The target is an IS116/IS110/IS902 family transposase from Neisseria.

Target sequence: MTKYGNRRIRGSLFMAALVAFKNNYFPAFTNRLKKAKKPKMLIIGALMRKILVVAFNLYKTETDFDKTRYQTA

Starting nanobody, numbered sequentially along the chain: QVQLVESGGGLVQAGGSLRLSCAASGFTFKPLATGWYRQAPGKQRELVAAIIAGVAEVYADFVEGRFTISRGNAKNTVYLQMNSLSVEDTAVYYCATLVIISDYGYYTYWGQGTQVTVSS

In silico complex, binder last:
């Protein structure tokens, strides 16, 4: 994780992950962890890491992203 | 199909305010993040602000507390309140939204851009 991205969303990261869990923003990812019987808090922690990756990618899209290009999260 | 419609740009005096709106429409739409980028002539496009999962706000350093991103009551609309504008804020402002489509990631959709011009 980059210092830059983490510093900017640190205070709301847990809340964003809770919302992502409740609203199923990452359905295949979350469903896979549920099927593996992972504890809810472990799933939330994994979603926090997903959110950090998204935040990093937001800064990266300012330079070279193709509008039609498929990107990993 | 996903469509982003921007509004609220225009000409404003330095020290003034503008409110940008971005309305998203389309069939299946689950935005992970929506935000604003800007591009001044001769410069790279740069992040201004984004909201992630409807709750986590991200701002570029140059915003310095002057802009606020928010989500409208209709979850398909995102606003950028821009206060204390200066000439350096003159740019084309683009709405962008990231839509989750699989485990592998997301597509980014862009609006057509709206011009913001700040006069001294």
């Amino acid at each position: 994780m980059t210092k830059y991205g983490n510093r900017r969303i640190r205070g709301s990261l847990f809340m964003a992950a809770l919302v992502a869990f409740k609203n199923n923003y990452f359905p295949a990812f979350t469903n896979r962890l549920k099927k593996a019987k992972k504890p809810k808090m472990l799933i939330i922690g994994a979603l926090m890491r997903k959110i950090l990756v998204v935040a990093f990618n937001l800064y990266k899209t300012e330079t070279d992203f193709d509008k039609t290009r498929y990107q990993t999260a | 199909q996903v469509q982003l419609v921007e509004s609220g740009g225009g000409l404003v005096q330095a020290g003034g305010s503008l409110r940008l709106s971005c309305a998203a429409s389309g069939f299946t739409f689950k935005p992970l993040a929506t935000g604003w980028y800007r591009q001044a002539p001769g410069k790279q496009r740069e992040l201004v602000a984004a909201i992630i999962a409807g709750v986590a706000e991200v701002y570029a350093d140059f915003v310095e507390g002057r802009f606020t991103i928010s989500r409208g009551n209709a979850k398909n609309t995102v606003y950028l309140q821009m206060n204390s504008l200066s000439v350096e804020d003159t740019a084309v402002y683009y709405c962008a939204t990231l839509v989750i489509i699989s485990d592998y990631g997301y597509y980014t959709y862009w609006g057509q851009g709206t011009q913001v011009t700040v006069s001294s």

All structures and binding outcomes here are computed predictions, not measurements.

## Step 1: Gly105Glu

Binder Gly105, in CDR3, only grazes target Gln71. Is Gly105Glu an upgrade?

Prediction: No, more of a sidegrade, so the starting design remains the baseline. Glutamate also just grazes Gln71, and its charge apparently finds no partner.

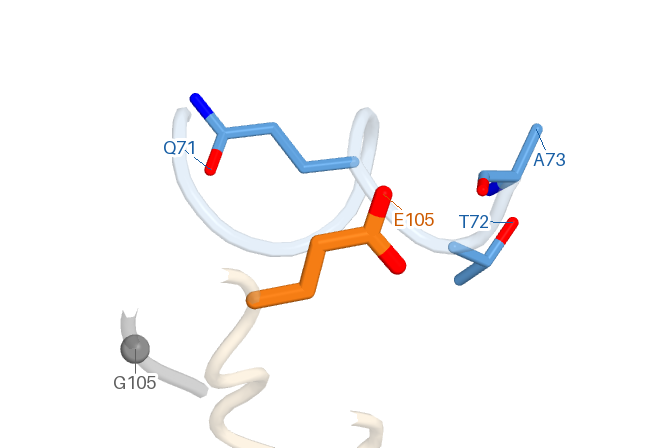
Gly105Glu, with the old residue in gray, the new side chain in orange, and target Gln71, Thr72 and Ala73 in blue. Here and below, any dashes link polar atoms that lie close in one sampled model; the text goes by what most predictions agree on, which may be fewer bonds.

## Step 2: Ile52Phe

In CDR2, Ile52 rests against target Ala55 and Leu58. What is the net effect of Ile52Phe on binding?

Prediction: No net effect, and isoleucine stays. The ring keeps both contacts and adds target Ile51 and Val54, but isoleucine may already cover this hydrophobic helix face well enough.

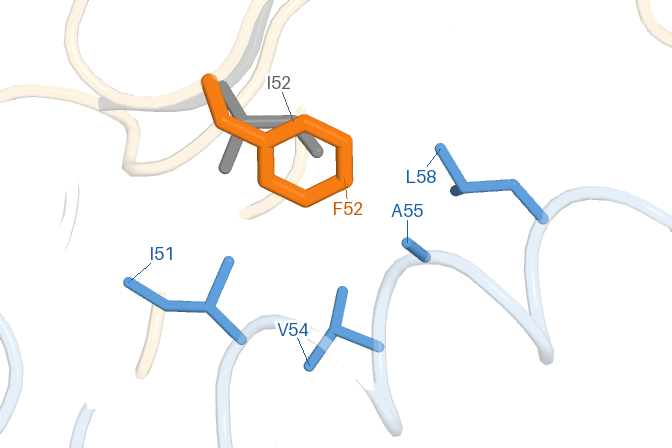
Ile52Phe with target Ile51, Val54, Ala55 and Leu58.

## Step 3: Ser102Trp

Ser102 of CDR3 has no consistent contact with the target. Does Ser102Trp sacrifice binding strength?

Prediction: No, modelled strength is preserved, and the baseline stands. Tryptophan finds no lasting contact either, so its large ring probably buries little target surface.

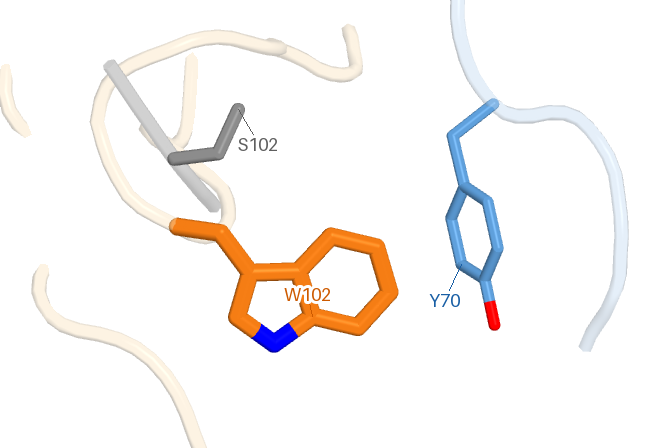
Ser102Trp with target Tyr70.

## Step 4: Tyr106Phe

The backbone of CDR3's Tyr106 hydrogen-bonds to that of target Gln71. Is Tyr106Phe an upgrade?

Prediction: No, a sidegrade, and it is not kept. Phenylalanine lies against target Asn57 instead, while binder Asp103 gains a backbone hydrogen bond to target Lys50. The gains and the loss may cancel.

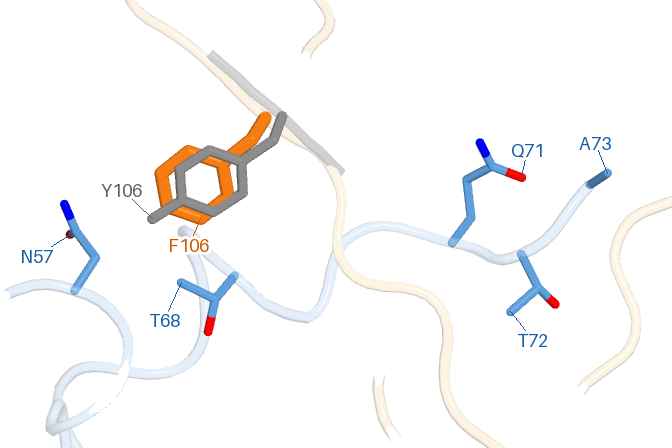
Tyr106Phe with target Asn57, Thr68 and Gln71.

## Step 5: Leu32Ile

Leu32, in CDR1, nestles against target Tyr25, Phe26 and Val54. What does Leu32Ile do to binding overall?

Prediction: No net effect, so leucine remains. Its isomer touches the same three residues, suggesting that either shape suits this patch. New contacts from binder Arg45, Ala50 and Ile52 to target Phe65, Leu58 and Val54, respectively, bring no evident benefit.

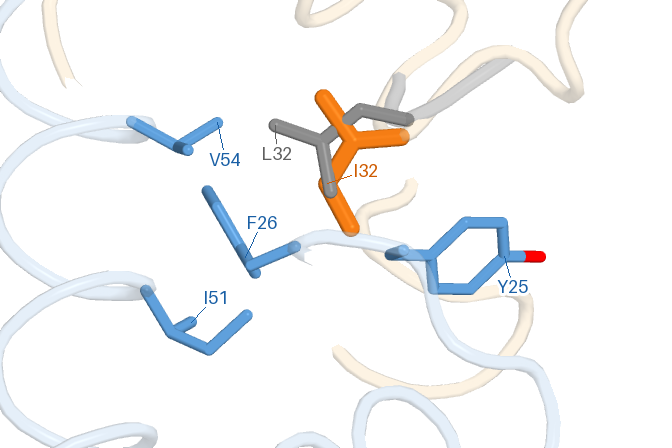
Leu32Ile with target Tyr25, Phe26, Ile51 and Val54.

## Step 6: Leu98Lys

Leu98 in CDR3 has no regular partner on the target. Does Leu98Lys cost binding strength?

Prediction: No, predicted strength improves, and this variant becomes the baseline. Lysine lies against target Leu58, and binder Tyr106 now meets target Val54. Lysine's flexible hydrocarbon stem may cover the helix while its charged tip stays in water.

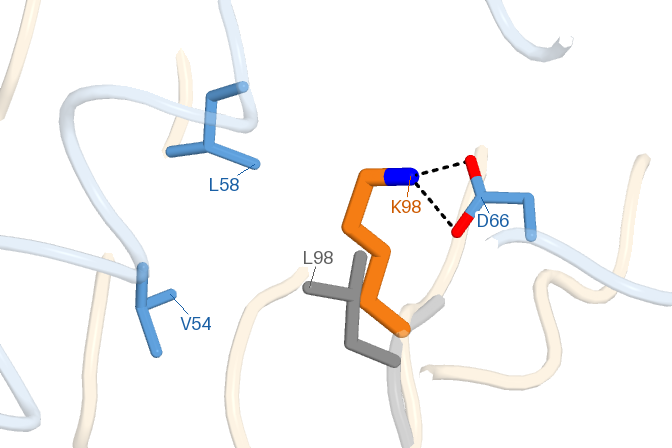
Leu98Lys with target Val54, Leu58 and Asp66.

## Step 7: Lys30Pro

CDR1's Lys30 touches target Asn23 and Tyr25 and hydrogen-bonds to the Asn23 backbone. Is Lys30Pro an upgrade?

Prediction: No, a sideways move, and lysine stays. Proline, which cannot donate a hydrogen bond, keeps only the Tyr25 contact. The link to Asn23 therefore seems dispensable.

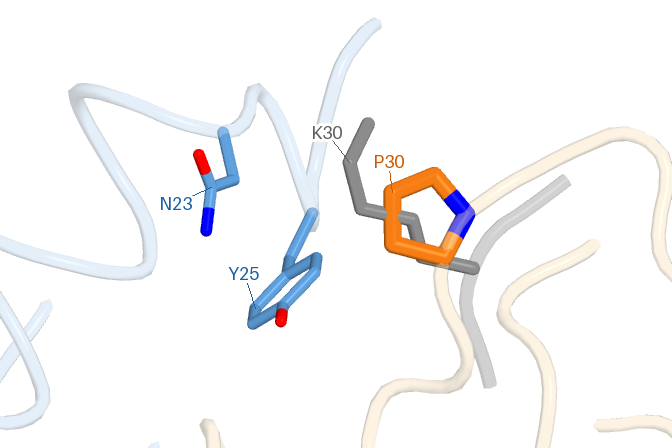
Lys30Pro with target Asn23 and Tyr25.

## Step 8: Ala56Leu

Ala56 in CDR2 lightly brushes target Ser12 and Ala16. What is the net effect when the baseline takes on Ala56Leu?

Prediction: A net gain in computed binding, and the change is carried forward. Leucine reaches target Ile9, Gly11 and Leu13, where a loop meets a helix, probably burying nonpolar surface beyond alanine's reach. Binder Val58 also picks up target Leu58, while binder Val55 loses target Met15.

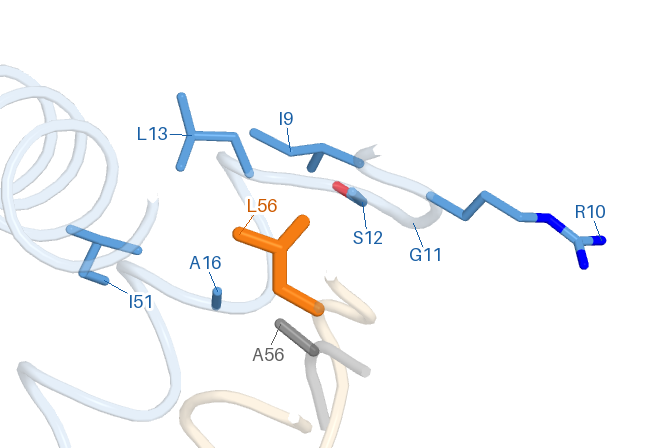
Ala56Leu with target Ile9, Gly11, Ser12, Leu13 and Ala16.

## Step 9: Tyr107Arg

Tyr107 of CDR3 leans on target Arg69 and Tyr70. Does Tyr107Arg give up binding strength?

Prediction: No, expected strength holds, and the baseline is unchanged. Arginine makes no stable contact, which suggests that the ring's packing near the target's C-terminus contributes little.

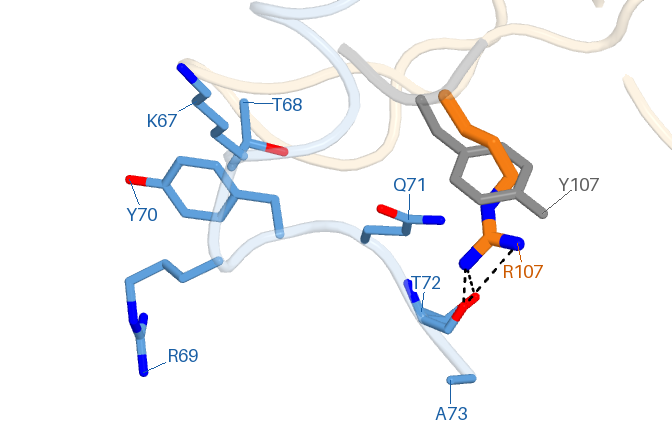
Tyr107Arg with target residues Lys67 through Ala73.

## Step 10: Leu56Val

Binder Leu56 sits against target Ile9, Gly11 and Leu13. Is Leu56Val an upgrade?

Prediction: No, more of a sidegrade, so leucine is retained. Valine holds only Leu13; binder Val55 regains target Met15, and binder Tyr106 loses target Val54. A smaller branched hydrophobe appears sufficient, perhaps helped by its neighbour.

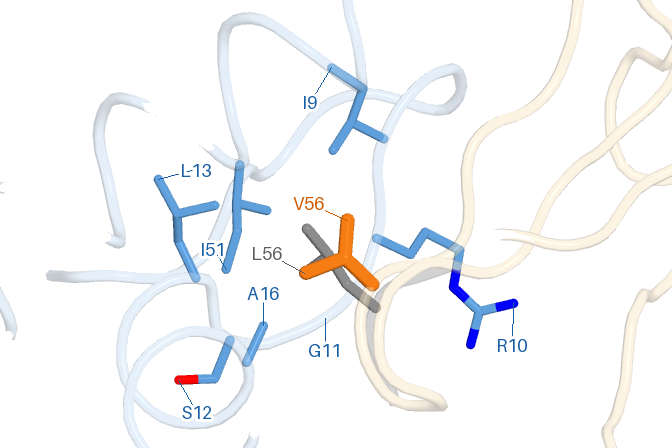
Leu56Val with target Ile9, Gly11 and Leu13.

## Step 11: Ala53Leu

Ala53, in CDR2, contacts target Ala16, Val19 and Tyr25. On balance, how does Ala53Leu affect binding?

Prediction: A net gain in modelled binding, giving a new baseline. Leucine keeps those partners and adds target Ala20 and Ile51, plausibly filling a hydrophobic space between two helices. The binder also shifts: its Pro31 gains a backbone hydrogen bond to target Tyr25, its Ile100 settles against that tyrosine, and its Val58 leaves target Leu58. This rearrangement may supply part of the benefit.

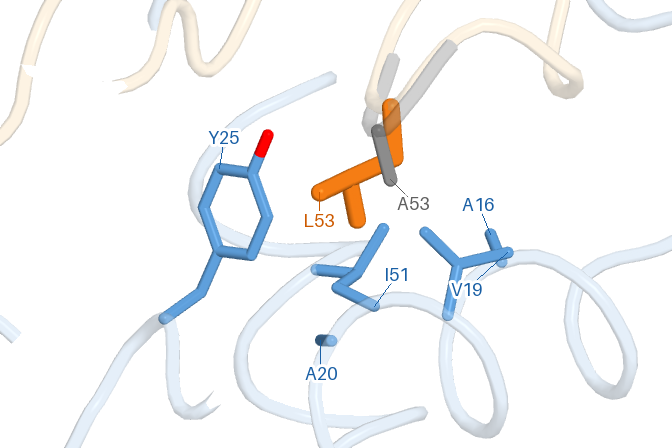
Ala53Leu with target Ala16, Val19, Ala20, Tyr25 and Ile51.

## Step 12: Leu56Asn

Binder Leu56 still covers target Ile9, Gly11 and Leu13. Does Leu56Asn sacrifice binding strength?

Prediction: Yes, predicted strength is sacrificed, and leucine stays. Asparagine keeps Ile9 and hydrogen-bonds to the backbone of target Arg10 and Gly11, but loses Leu13, which both leucine and valine reach. Binder Leu53 also loses target Val19 and Ala20, although binder Ile52 gains target Val54. The new bonds replace bonds to water and probably cannot repay the lost packing.

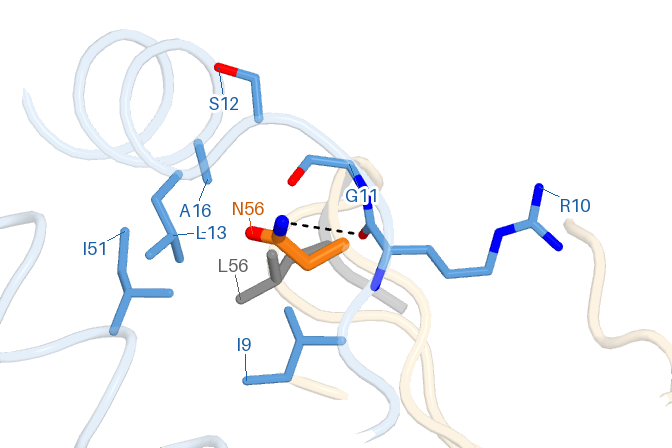
Leu56Asn with target Ile9, Arg10, Gly11 and Leu13.

## Step 13: Leu32Ile

In the current baseline, binder Leu32 touches target Phe26 and Val54. Is Leu32Ile an upgrade in this setting?

Prediction: No, again a sidegrade, and it is set aside. Isoleucine adds target Tyr25 to those contacts, yet the two similarly hydrophobic side chains still seem interchangeable.

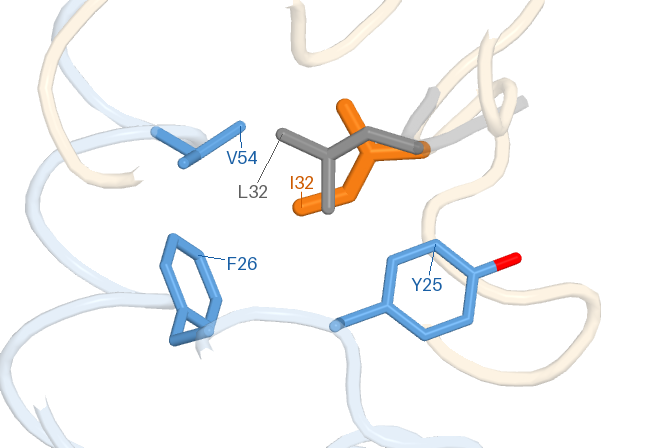
Leu32Ile with target Tyr25, Phe26 and Val54.

## Step 14: Thr34Met

Thr34 of CDR1 makes no persistent target contact. What is the net effect of Thr34Met on binding?

Prediction: None, and threonine remains. Methionine does not engage the target either, likely because it lies too far away. Binder Tyr106 gains a contact with target Phe26, to no apparent advantage.

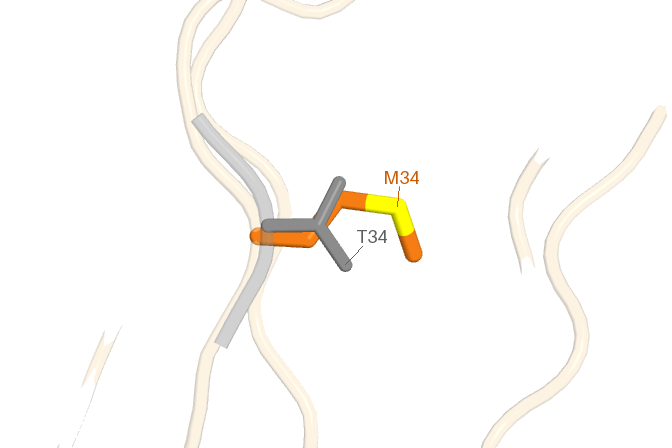
Thr34Met, with no target residue near enough to draw.

## Step 15: Lys98Arg

Binder Lys98 now only skims target Leu58. Does Lys98Arg weaken binding?

Prediction: No, computed strength is preserved, and lysine is kept. Arginine rests more fully on Leu58, while binder Leu32 loses target Phe26. Both side chains are long and positively charged, so they may play the same role.

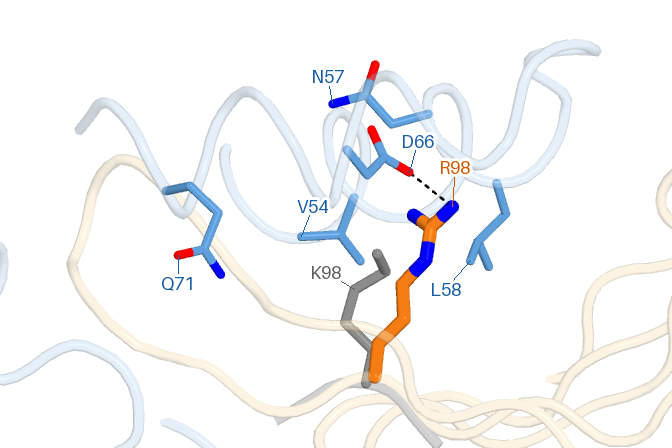
Lys98Arg with target Val54, Asn57, Leu58 and Asp66.

## Step 16: Tyr106His

Binder Tyr106 lies against target Val54. Is Tyr106His an upgrade?

Prediction: No, a sidegrade that leaves the baseline as it is. The smaller ring scarcely reaches Val54, and binder Leu32 loses target Phe26. Binder Asp103 may compensate by touching Phe26 and hydrogen-bonding to the backbone of target Ala28.

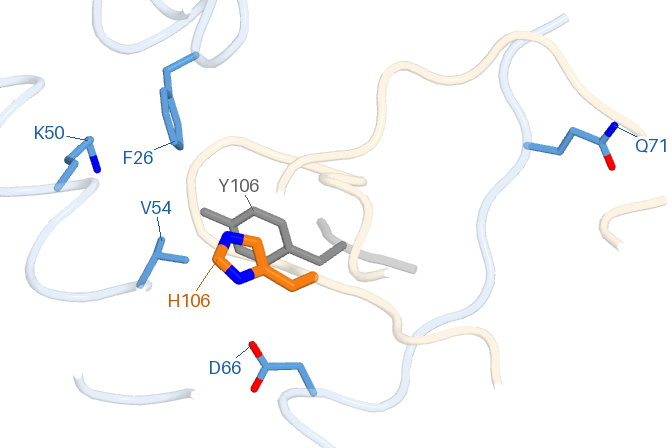
Tyr106His with target Phe26, Lys50 and Val54.

## What the predictions favor

The best design is Ala53Leu/Ala56Leu/Leu98Lys. It ranks far above the start in predicted binding, and its interface is modelled with moderate confidence.

Final sequence: QVQLVESGGGLVQAGGSLRLSCAASGFTFKPLATGWYRQAPGKQRELVAAIILGVLEVYADFVEGRFTISRGNAKNTVYLQMNSLSVEDTAVYYCATKVIISDYGYYTYWGQGTQVTVSS

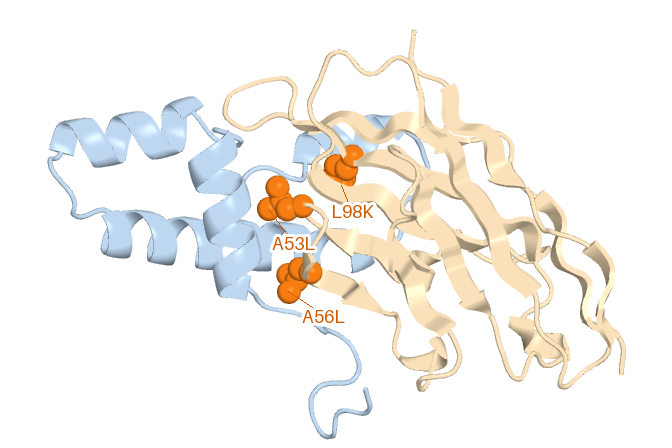
The final complex, with the target in pale blue, the binder in pale orange, and binder Leu53, Leu56 and Lys98 as orange spheres.

The predictions favor a hydrophobic CDR2. Leucine at binder position 53 spans target Ala16, Val19, Ala20, Tyr25 and Ile51, while leucine or valine at 56 reaches target Leu13. Position 52 accepts isoleucine or phenylalanine against target Ala55 and Leu58. Outside CDR2, position 98 favors lysine or arginine beside target Leu58, and position 32 takes leucine or isoleucine against target Phe26 and Val54.

Polar contacts border this core in the model. Binder Glu57 and Tyr59 pair backbones with target Arg10 and Arg8, respectively, and binder Asp61 forms a salt bridge with target Arg8, though no step tests these positions.

The results argue against shrinking binder 53 or 56 to alanine, returning 98 to leucine, or trading hydrophobic packing at 56 for asparagine's hydrogen bonds. They offer no reward for added bulk at 34, 102 or 105, where the side chains tried find little or nothing to touch.